# Tuning a minibinder against ribosomal protein uL24

The target is large ribosomal subunit protein uL24 from Prochlorococcus marinus.

Target sequence: MFNLNQTKKASLPIKMRIRKGDTVQVINGKEKGKTGEVLKTLPIENRVIVQGINLRTRHVKPTQEGESGRIVTEEASLHASNVMVYSTKQKTASRVEVFIDKDGSKKRRLKKTGELID

Starting minibinder, 82 residues: PPPITEEELIKILKKYEKELSKEAFEDVEKTIKFVVSKGFKKNKELLEALLPYVDYFIWDLKGDEKALKKLYKELKELKEEQ

Computed backbone of the complex, before any changes:
Amino acid sequence: MFNLNQTKKASLPIKMRIRKGDTVQVINGKEKGKTGEVLKTLPIENRVIVQGINLRTRHVKPTQEGESGRIVTEEASLHASNVMVYSTKQKTASRVEVFIDKDGSKKRRLKKTGELID
Amino acid sequence: PPPITEEELIKILKKYEKELSKEAFEDVEKTIKFVVSKGFKKNKELLEALLPYVDYFIWDLKGDEKALKKLYKELKELKEEQ
Repeated sequence: MFNLNQTKKASLPIKMRIRKGDTVQVINGKEKGKTGEVLKTLPIENRVIVQGINLRTRHVKPTQEGESGRIVTEEASLHASNVMVYSTKQKTASRVEVFIDKDGSKKRRLKKTGELID
Repeated sequence: PPPITEEELIKILKKYEKELSKEAFEDVEKTIKFVVSKGFKKNKELLEALLPYVDYFIWDLKGDEKALKKLYKELKELKEEQ
């Protein structure tokens, strides 16, 4: 995780504190309360793709010889402000804080619980 | 120094294509196109905007860490030459 202090000189700040593989909980909208694993982050848009969340169904047109189309269900992205990292141990969602560990590496912990997640 | 182009940055990225996962390559490629599209007037400013994204991907895409660190170093050296 990059440190926001290190990016003060950069023109395009990155606000993403969510990582691929995190468990997150939806905190707003019709899917509020659902949890899932982050499949991909989209830092340019500040969006995430979460397993089982924001599912969209598309009818994919058949190629020339495939007489029937296919139904594809996939997760659409949602804005990162609509999720928080979820502690399965504490059964609660929390915002994340970044700190520098003794070895100089950037680590994350849940602000609400103090749980280390890296 | 002459303006660094999208094509030049993609050429640098392609040096690492065989070492990077498809996901990592596509993420960096998309990011290069995005950052170039912002129209920075100075090469140093362009690279200062790009490098934090590569650093983020180093952290986010754990299987690609070694290759992305090499890319980061090359881009940082390019920045210092400006």

The site combines nonpolar and charged surfaces. From binder helix 2, Glu23 and Asp27 form salt bridges with target lysines, while Lys30 and Phe34 lie against target Ile44. From binder helix 3, Tyr53, Tyr56 and Phe57 together cover a hydrophobic patch formed by target Ile14, Met16, Pro43 and Ile44. Binder Trp59 and Asp60 then meet the basic target loop carrying Arg19 and Lys20.

Every structure and binding effect described here is computed, not measured. Each mutation is made in the best binder so far, called the baseline.

## 1. Thr31Val

Thr31Val, in helix 2, is expected to enhance affinity. The threonine only grazes target Ile44, whereas valine settles against it. The two side chains have similar shapes, but valine has a methyl in place of the hydroxyl, which plausibly suits a hydrocarbon neighbor. A single comparison cannot establish that this contact causes the gain. The mutant becomes the baseline.

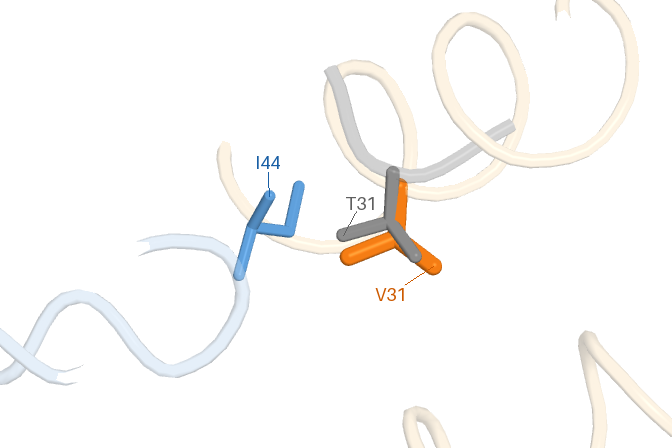
Thr31Val beside target Ile44, with the old side chain in gray, the new one in orange and the target in blue. The close-ups each come from a single predicted structure, whose polar contacts are dashed; the text counts only contacts that most of the models share.

## 2. Asp60Glu

With Asp60Glu, in helix 3, the modelled interaction gets weaker. Aspartate hydrogen-bonds to target Thr41 and to the backbone of target Lys20. Glutamate keeps the backbone bond and leans on target Arg19, but lets go of Thr41. Binder Lys30 also loses its salt bridge to target Glu45, and the backbone of binder Trp59 its hydrogen bond to Arg19. The charge is unchanged, so the extra methylene probably spoils the fit. Asp60 stays.

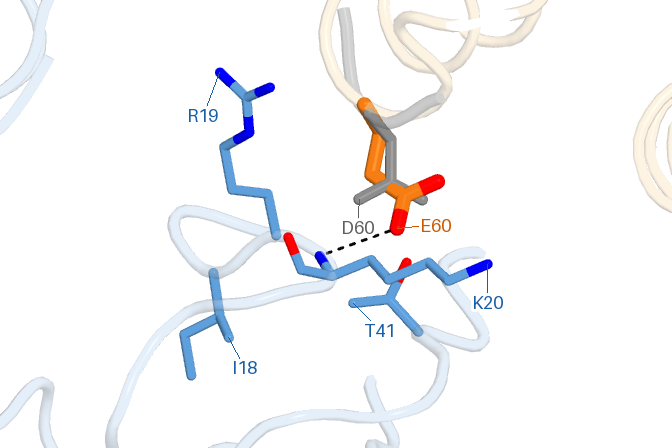
Asp60Glu with target Ile18, Arg19, Lys20 and Thr41.

## 3. Lys30Ile

Lys30Ile is predicted to be neutral. This helix 2 lysine rests on target Ile44 and pairs its charge with target Glu45. Isoleucine cannot form that salt bridge and hardly reaches Ile44. New contacts elsewhere, including those of binder Phe34 and Tyr53 with target Ser11, may compensate, or the bridge may simply be worth little. The baseline keeps lysine.

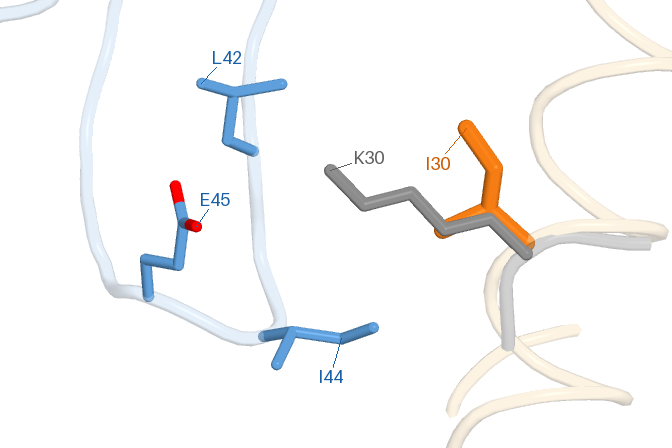
Lys30Ile near target Leu42, Ile44 and Glu45.

## 4. Val31Ser

Val31Ser comes out level with the baseline in the prediction. The small, polar serine gives up most of valine's contact with target Ile44, while binder Ala49 gains a contact with target Ala10. If burial against Ile44 were essential here, serine should carry a cost, so that contact is at best a partial explanation of the earlier gain. Val31 is retained.

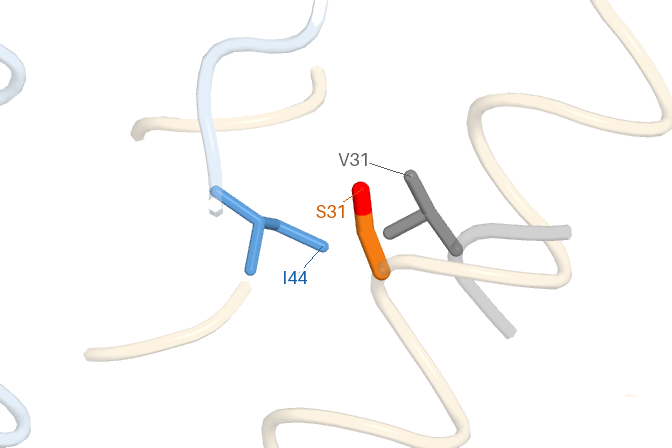
Val31Ser next to target Ile44.

## 5. Trp59Met

Trp59Met, in helix 3, is predicted to destabilize the complex. Tryptophan spreads across target Arg17, Ile18, Arg19 and Arg108, and its backbone hydrogen-bonds to Arg19. Methionine keeps only the packing against Arg19. A broad aromatic ring is a good partner for arginine's flat, charged end, and a slender, neutral chain seems to offer too little in exchange. The mutation is dropped.

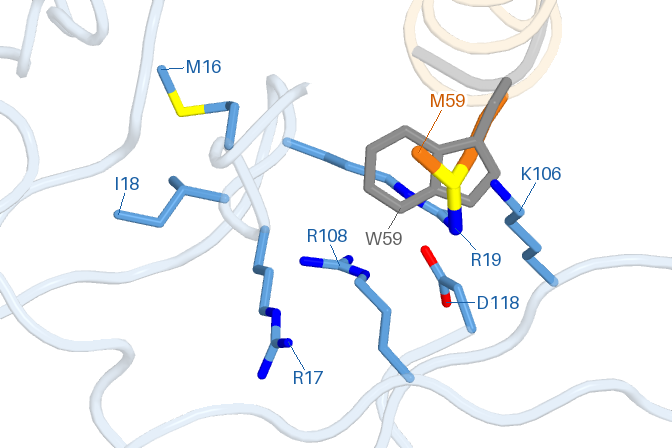
Trp59Met among target residues including Arg17, Ile18, Arg19 and Arg108.

## 6. Phe34Tyr

Predicted affinity is essentially unchanged by Phe34Tyr. Either ring reaches from helix 2 to target Ile44, and the added hydroxyl finds no steady hydrogen-bond partner on the target. Meanwhile, target Arg19 gains contact with binder Asp60 and loses its bond to the backbone of binder Trp59. The hydroxyl appears tolerated but unrewarded, and Phe34 remains.

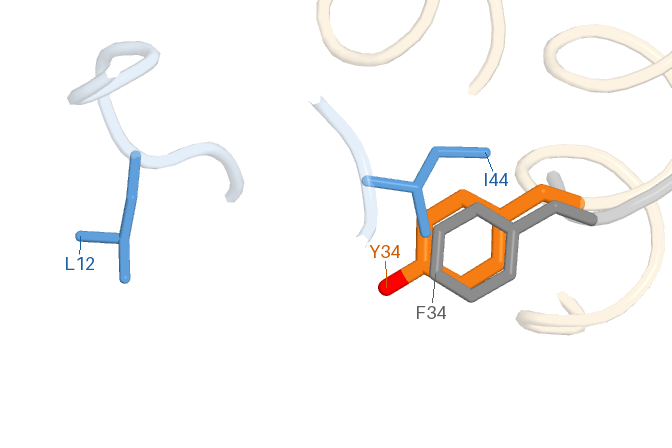
Phe34Tyr with target Leu12 and Ile44.

## 7. Trp59Pro

The Trp59Pro mutant comes out behind in the prediction. Where tryptophan covers target Ile18 and the surrounding arginines, proline makes no lasting contact. The binder shifts on the target, and binder Glu23 loses its salt bridges to target Lys20 and Lys40. Proline offers neither a broad ring nor a complementary charge, and its lack of a backbone NH may also disturb helix 3. Tryptophan is kept.

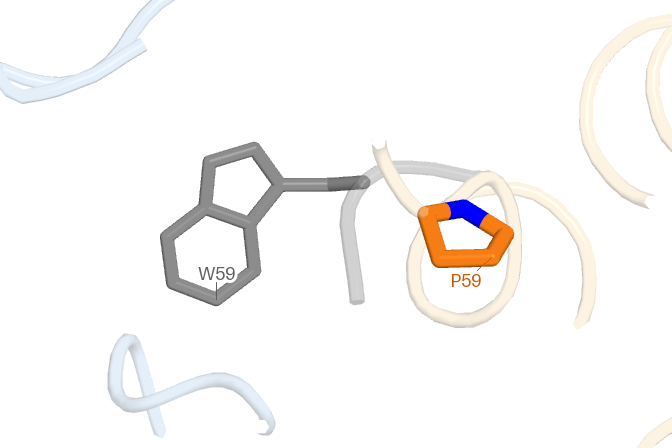
Trp59Pro, with the old binder superimposed on the new pose and no target residue near enough to draw.

## 8. Pro52Ile

Pro52Ile, in helix 3, leaves the modelled interaction about as strong as before. Proline just brushes target Ile14, while isoleucine engages target Leu12, Pro13 and Lys15. However, binder Tyr53 and Tyr56 both lose their hold on Ile14. The new packing seems to replace existing packing, which shows why a mutation must be judged across the whole interface. It is not carried forward.

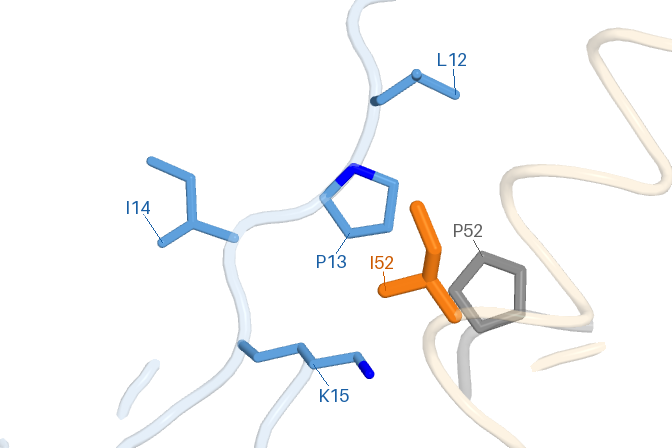
Pro52Ile alongside target Leu12, Pro13, Ile14 and Lys15.

## 9. Val35Leu

Val35Leu is expected to make little difference to affinity. This helix 2 valine has no persistent target partner, and the longer leucine only skims target Leu12. Binder Phe34 gains contact with Leu12 too, but binder Tyr53 comes away from target Ile44. These changes may offset one another, and the baseline stands.

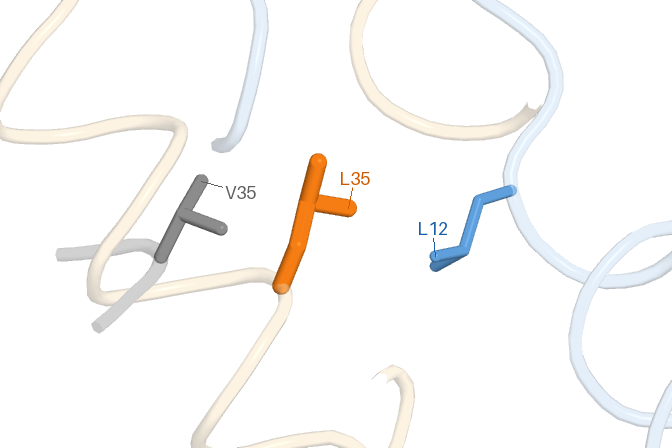
Val35Leu near target Leu12.

## 10. Trp59Asp

Trp59Asp is predicted to be neutral. Aspartate gives up tryptophan's contacts with target Arg17, Ile18 and Arg108, but stays against target Arg19 and forms a salt bridge with it. Binder Phe34 and Lys38 also pick up target Leu12. Charge pairing may make up for the lost aromatic surface, an option that neither methionine nor proline has. With no gain, Trp59 stays.

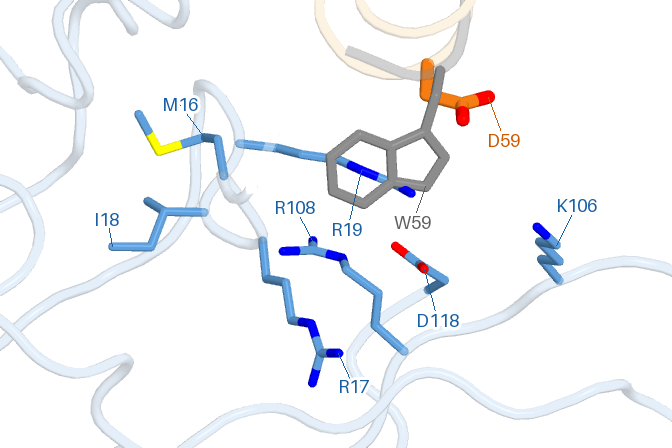
Trp59Asp facing target residues including Arg17, Ile18, Arg19 and Arg108.

## 11. Glu48Gln

The prediction puts Glu48Gln neither ahead nor behind. In helix 3, glutamate has no consistent contact with the target, whereas the uncharged glutamine lies against target Ala10. Binder Ala49 also makes a backbone-to-backbone hydrogen bond with Ala10. These additions along the target's N-terminal stretch apparently count for little, and Glu48 is retained.

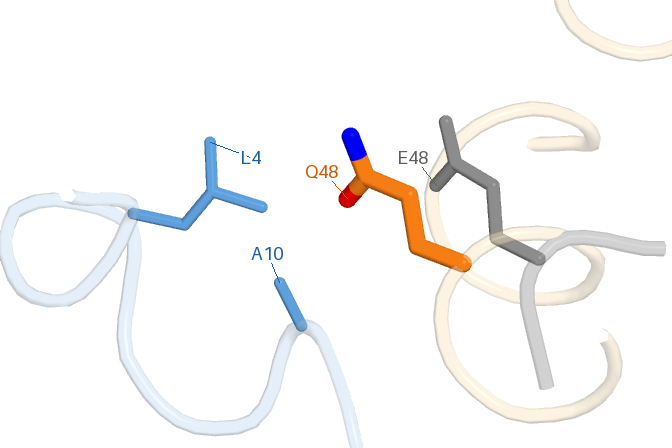
Glu48Gln with target Leu4 and Ala10.

## 12. Pro52Gly

Pro52Gly is predicted to be slightly beneficial. Glycine, like proline, makes only glancing contact with target Ile14. Binder Lys38 gains contact with target Leu12, but that also happens in neutral mutants, so the contacts do not explain the result. Glycine might allow a small backbone adjustment that proline and the branched isoleucine do not. The new baseline carries Thr31Val/Pro52Gly.

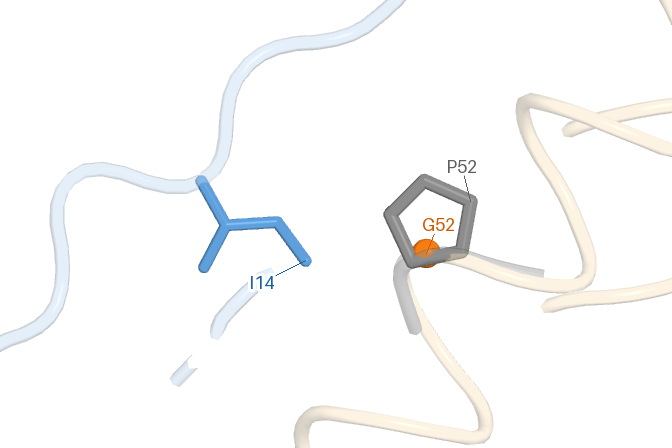
Pro52Gly beside target Ile14.

## 13. Val31Thr

Val31Thr restores the starting residue, with no appreciable change in expected affinity. Valine's close contact with target Ile44 fades to a light touch, and binder Asp55 gains a hydrogen bond to target Asn3. Valine's earlier advantage is therefore not reproduced with Gly52 present. It may depend on context, or be less robust than it first looks. The baseline keeps Val31.

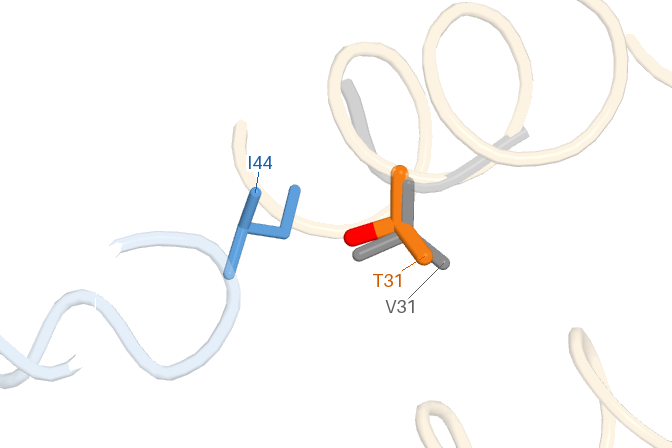
Val31Thr next to target Ile44.

## 14. Trp59Phe

Trp59Phe is expected to reduce affinity. Phenylalanine still meets target Arg19 and Arg108 and adds target Arg17, but the contact with target Ile18 and the backbone hydrogen bond to Arg19 disappear. Binder Glu23 also loses its salt bridge to target Lys40. Aromatic character alone seems insufficient, perhaps because the smaller ring has neither tryptophan's breadth nor aspartate's charge. The mutant is set aside.

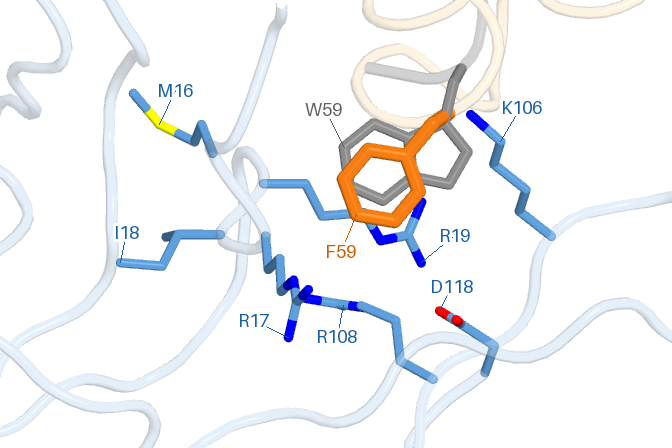
Trp59Phe amid target residues including Arg17, Ile18, Arg19 and Arg108.

## 15. Tyr56Phe

With Tyr56Phe, the modelled interaction gets slightly stronger. This helix 3 tyrosine sits on target Ile14, Met16 and Pro43, and hydrogen-bonds to target Thr41 and the backbone of target Ile18. Phenylalanine forfeits those bonds, keeps the nonpolar contacts and now packs against Thr41, as does binder Asp60.

A hydroxyl must shed water to enter an interface, and here its hydrogen bonds may not repay that cost. The baseline becomes Thr31Val/Pro52Gly/Tyr56Phe.

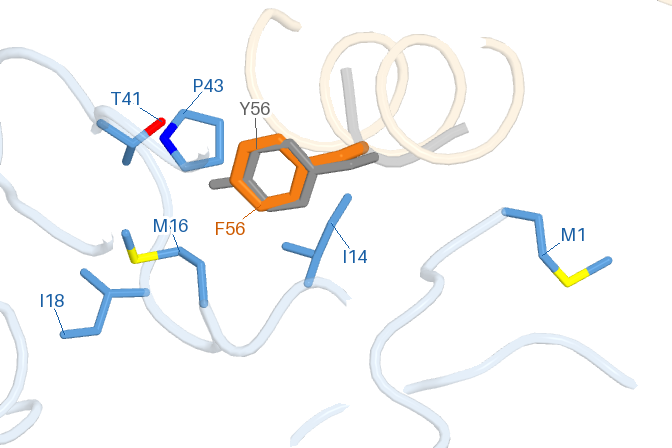
Tyr56Phe with target residues including Ile14, Met16, Ile18, Thr41 and Pro43.

## 16. Glu45Asp

Glu45Asp, in binder helix 3, is predicted neither to stabilize nor to destabilize the complex. The glutamate has no regular target contact, while aspartate touches target Thr7 and Ala10. Binder Phe56 loses its contact with target Thr41. Once again, extra contact near the target's N-terminus brings no net gain, and the mutation is left out.

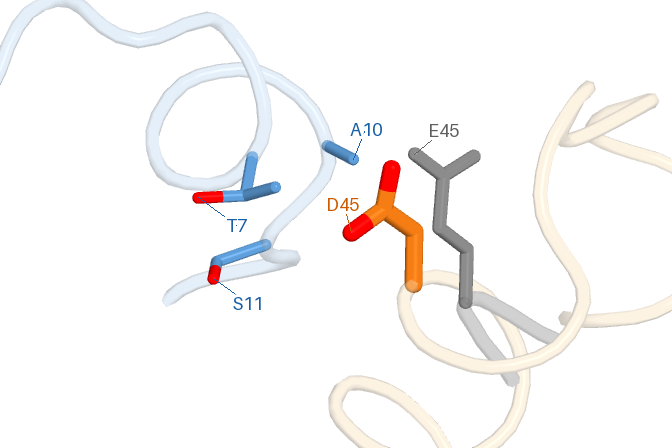
Binder Glu45Asp near target Thr7, Ala10 and Ser11.

## 17. Asp60Leu

Asp60Leu is predicted to be deleterious. Leucine's side chain cannot reproduce aspartate's hydrogen bonds to target Thr41 and the Lys20 backbone, and it lies against target Arg19 and Pro43 instead. The binder moves, and its Glu23 and Asp27 lose their salt bridges to the target lysines. Together with Asp60Glu, this suggests that a short hydrogen-bond acceptor here helps hold the binder in register. Aspartate stays.

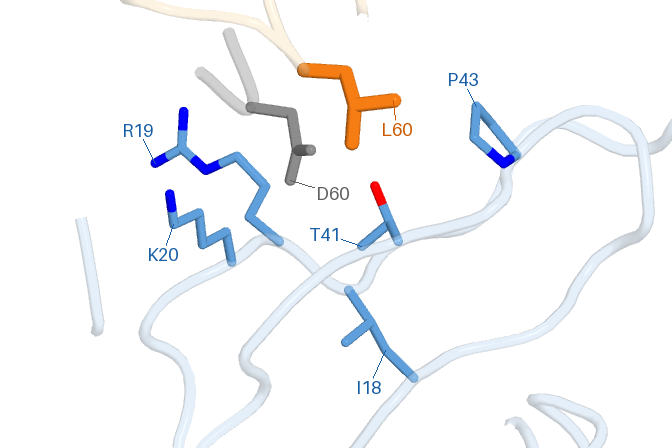
Asp60Leu with target Ile18, Arg19, Lys20, Thr41 and Pro43.

## 18. Lys30Tyr

Lys30Tyr falls behind the baseline in the prediction. Tyrosine preserves contact with target Ile44 and replaces the salt bridge to target Glu45 with a hydrogen bond. The binder repositions, taking its Lys38, Phe40 and Tyr53 off target Leu12. Since isoleucine loses the same bridge without penalty, the ring's bulk is a likelier cause than the missing charge. Lys30 is kept.

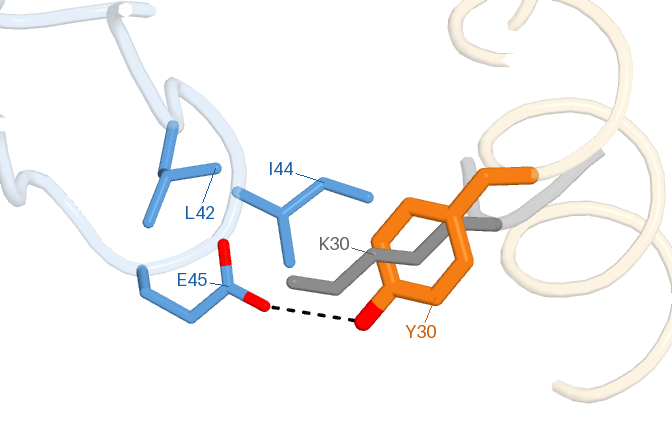
Lys30Tyr beside target Leu42, Ile44 and Glu45.

## The resulting design

The best design overall is Thr31Val/Pro52Gly/Tyr56Phe. It comes out far ahead of the starting binder in the prediction, and its interface is modelled with confidence.

Final sequence: PPPITEEELIKILKKYEKELSKEAFEDVEKVIKFVVSKGFKKNKELLEALLGYVDFFIWDLKGDEKALKKLYKELKELKEEQ

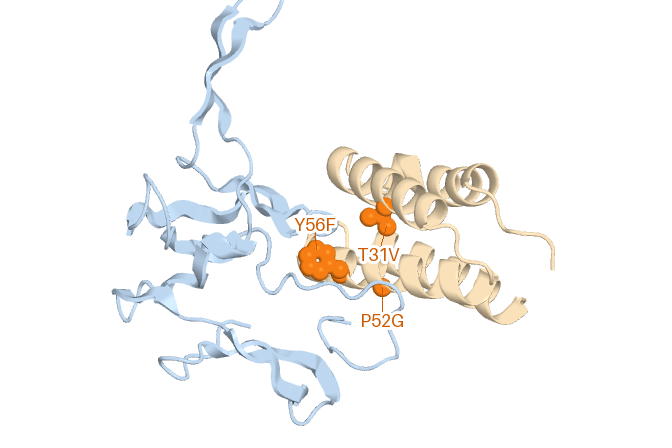
The final complex, with the target in pale blue, the binder in pale orange and the side chains that differ from the start as orange spheres.

## What this target wants from a binder

The predictions favor a nonpolar face over target Leu12, Ile14, Met16, Pro43 and Ile44, supplied mainly by binder Phe34, Tyr53, Phe56 and Phe57. Phenylalanine has a slight edge over tyrosine at binder position 56, as glycine does over proline at 52. Valine suits position 31, although serine and threonine match it in later comparisons.

At the target's basic loop, the predictions favor aspartate at binder position 60, where it can hydrogen-bond to target Thr41 and the Lys20 backbone. Binder position 59 does best with tryptophan's broad ring or, about equally, with an aspartate paired to target Arg19. Binder Glu23 and Asp27 complement the target's lysines, though no mutant tests them directly.

The binder substitutions to avoid, by these predictions, are methionine, phenylalanine or proline at 59, the longer glutamate or nonpolar leucine at 60, and bulky tyrosine at 30. Merely adding contacts with the target's N-terminal stretch from positions 35, 45, 48 or 52 brings no predicted benefit.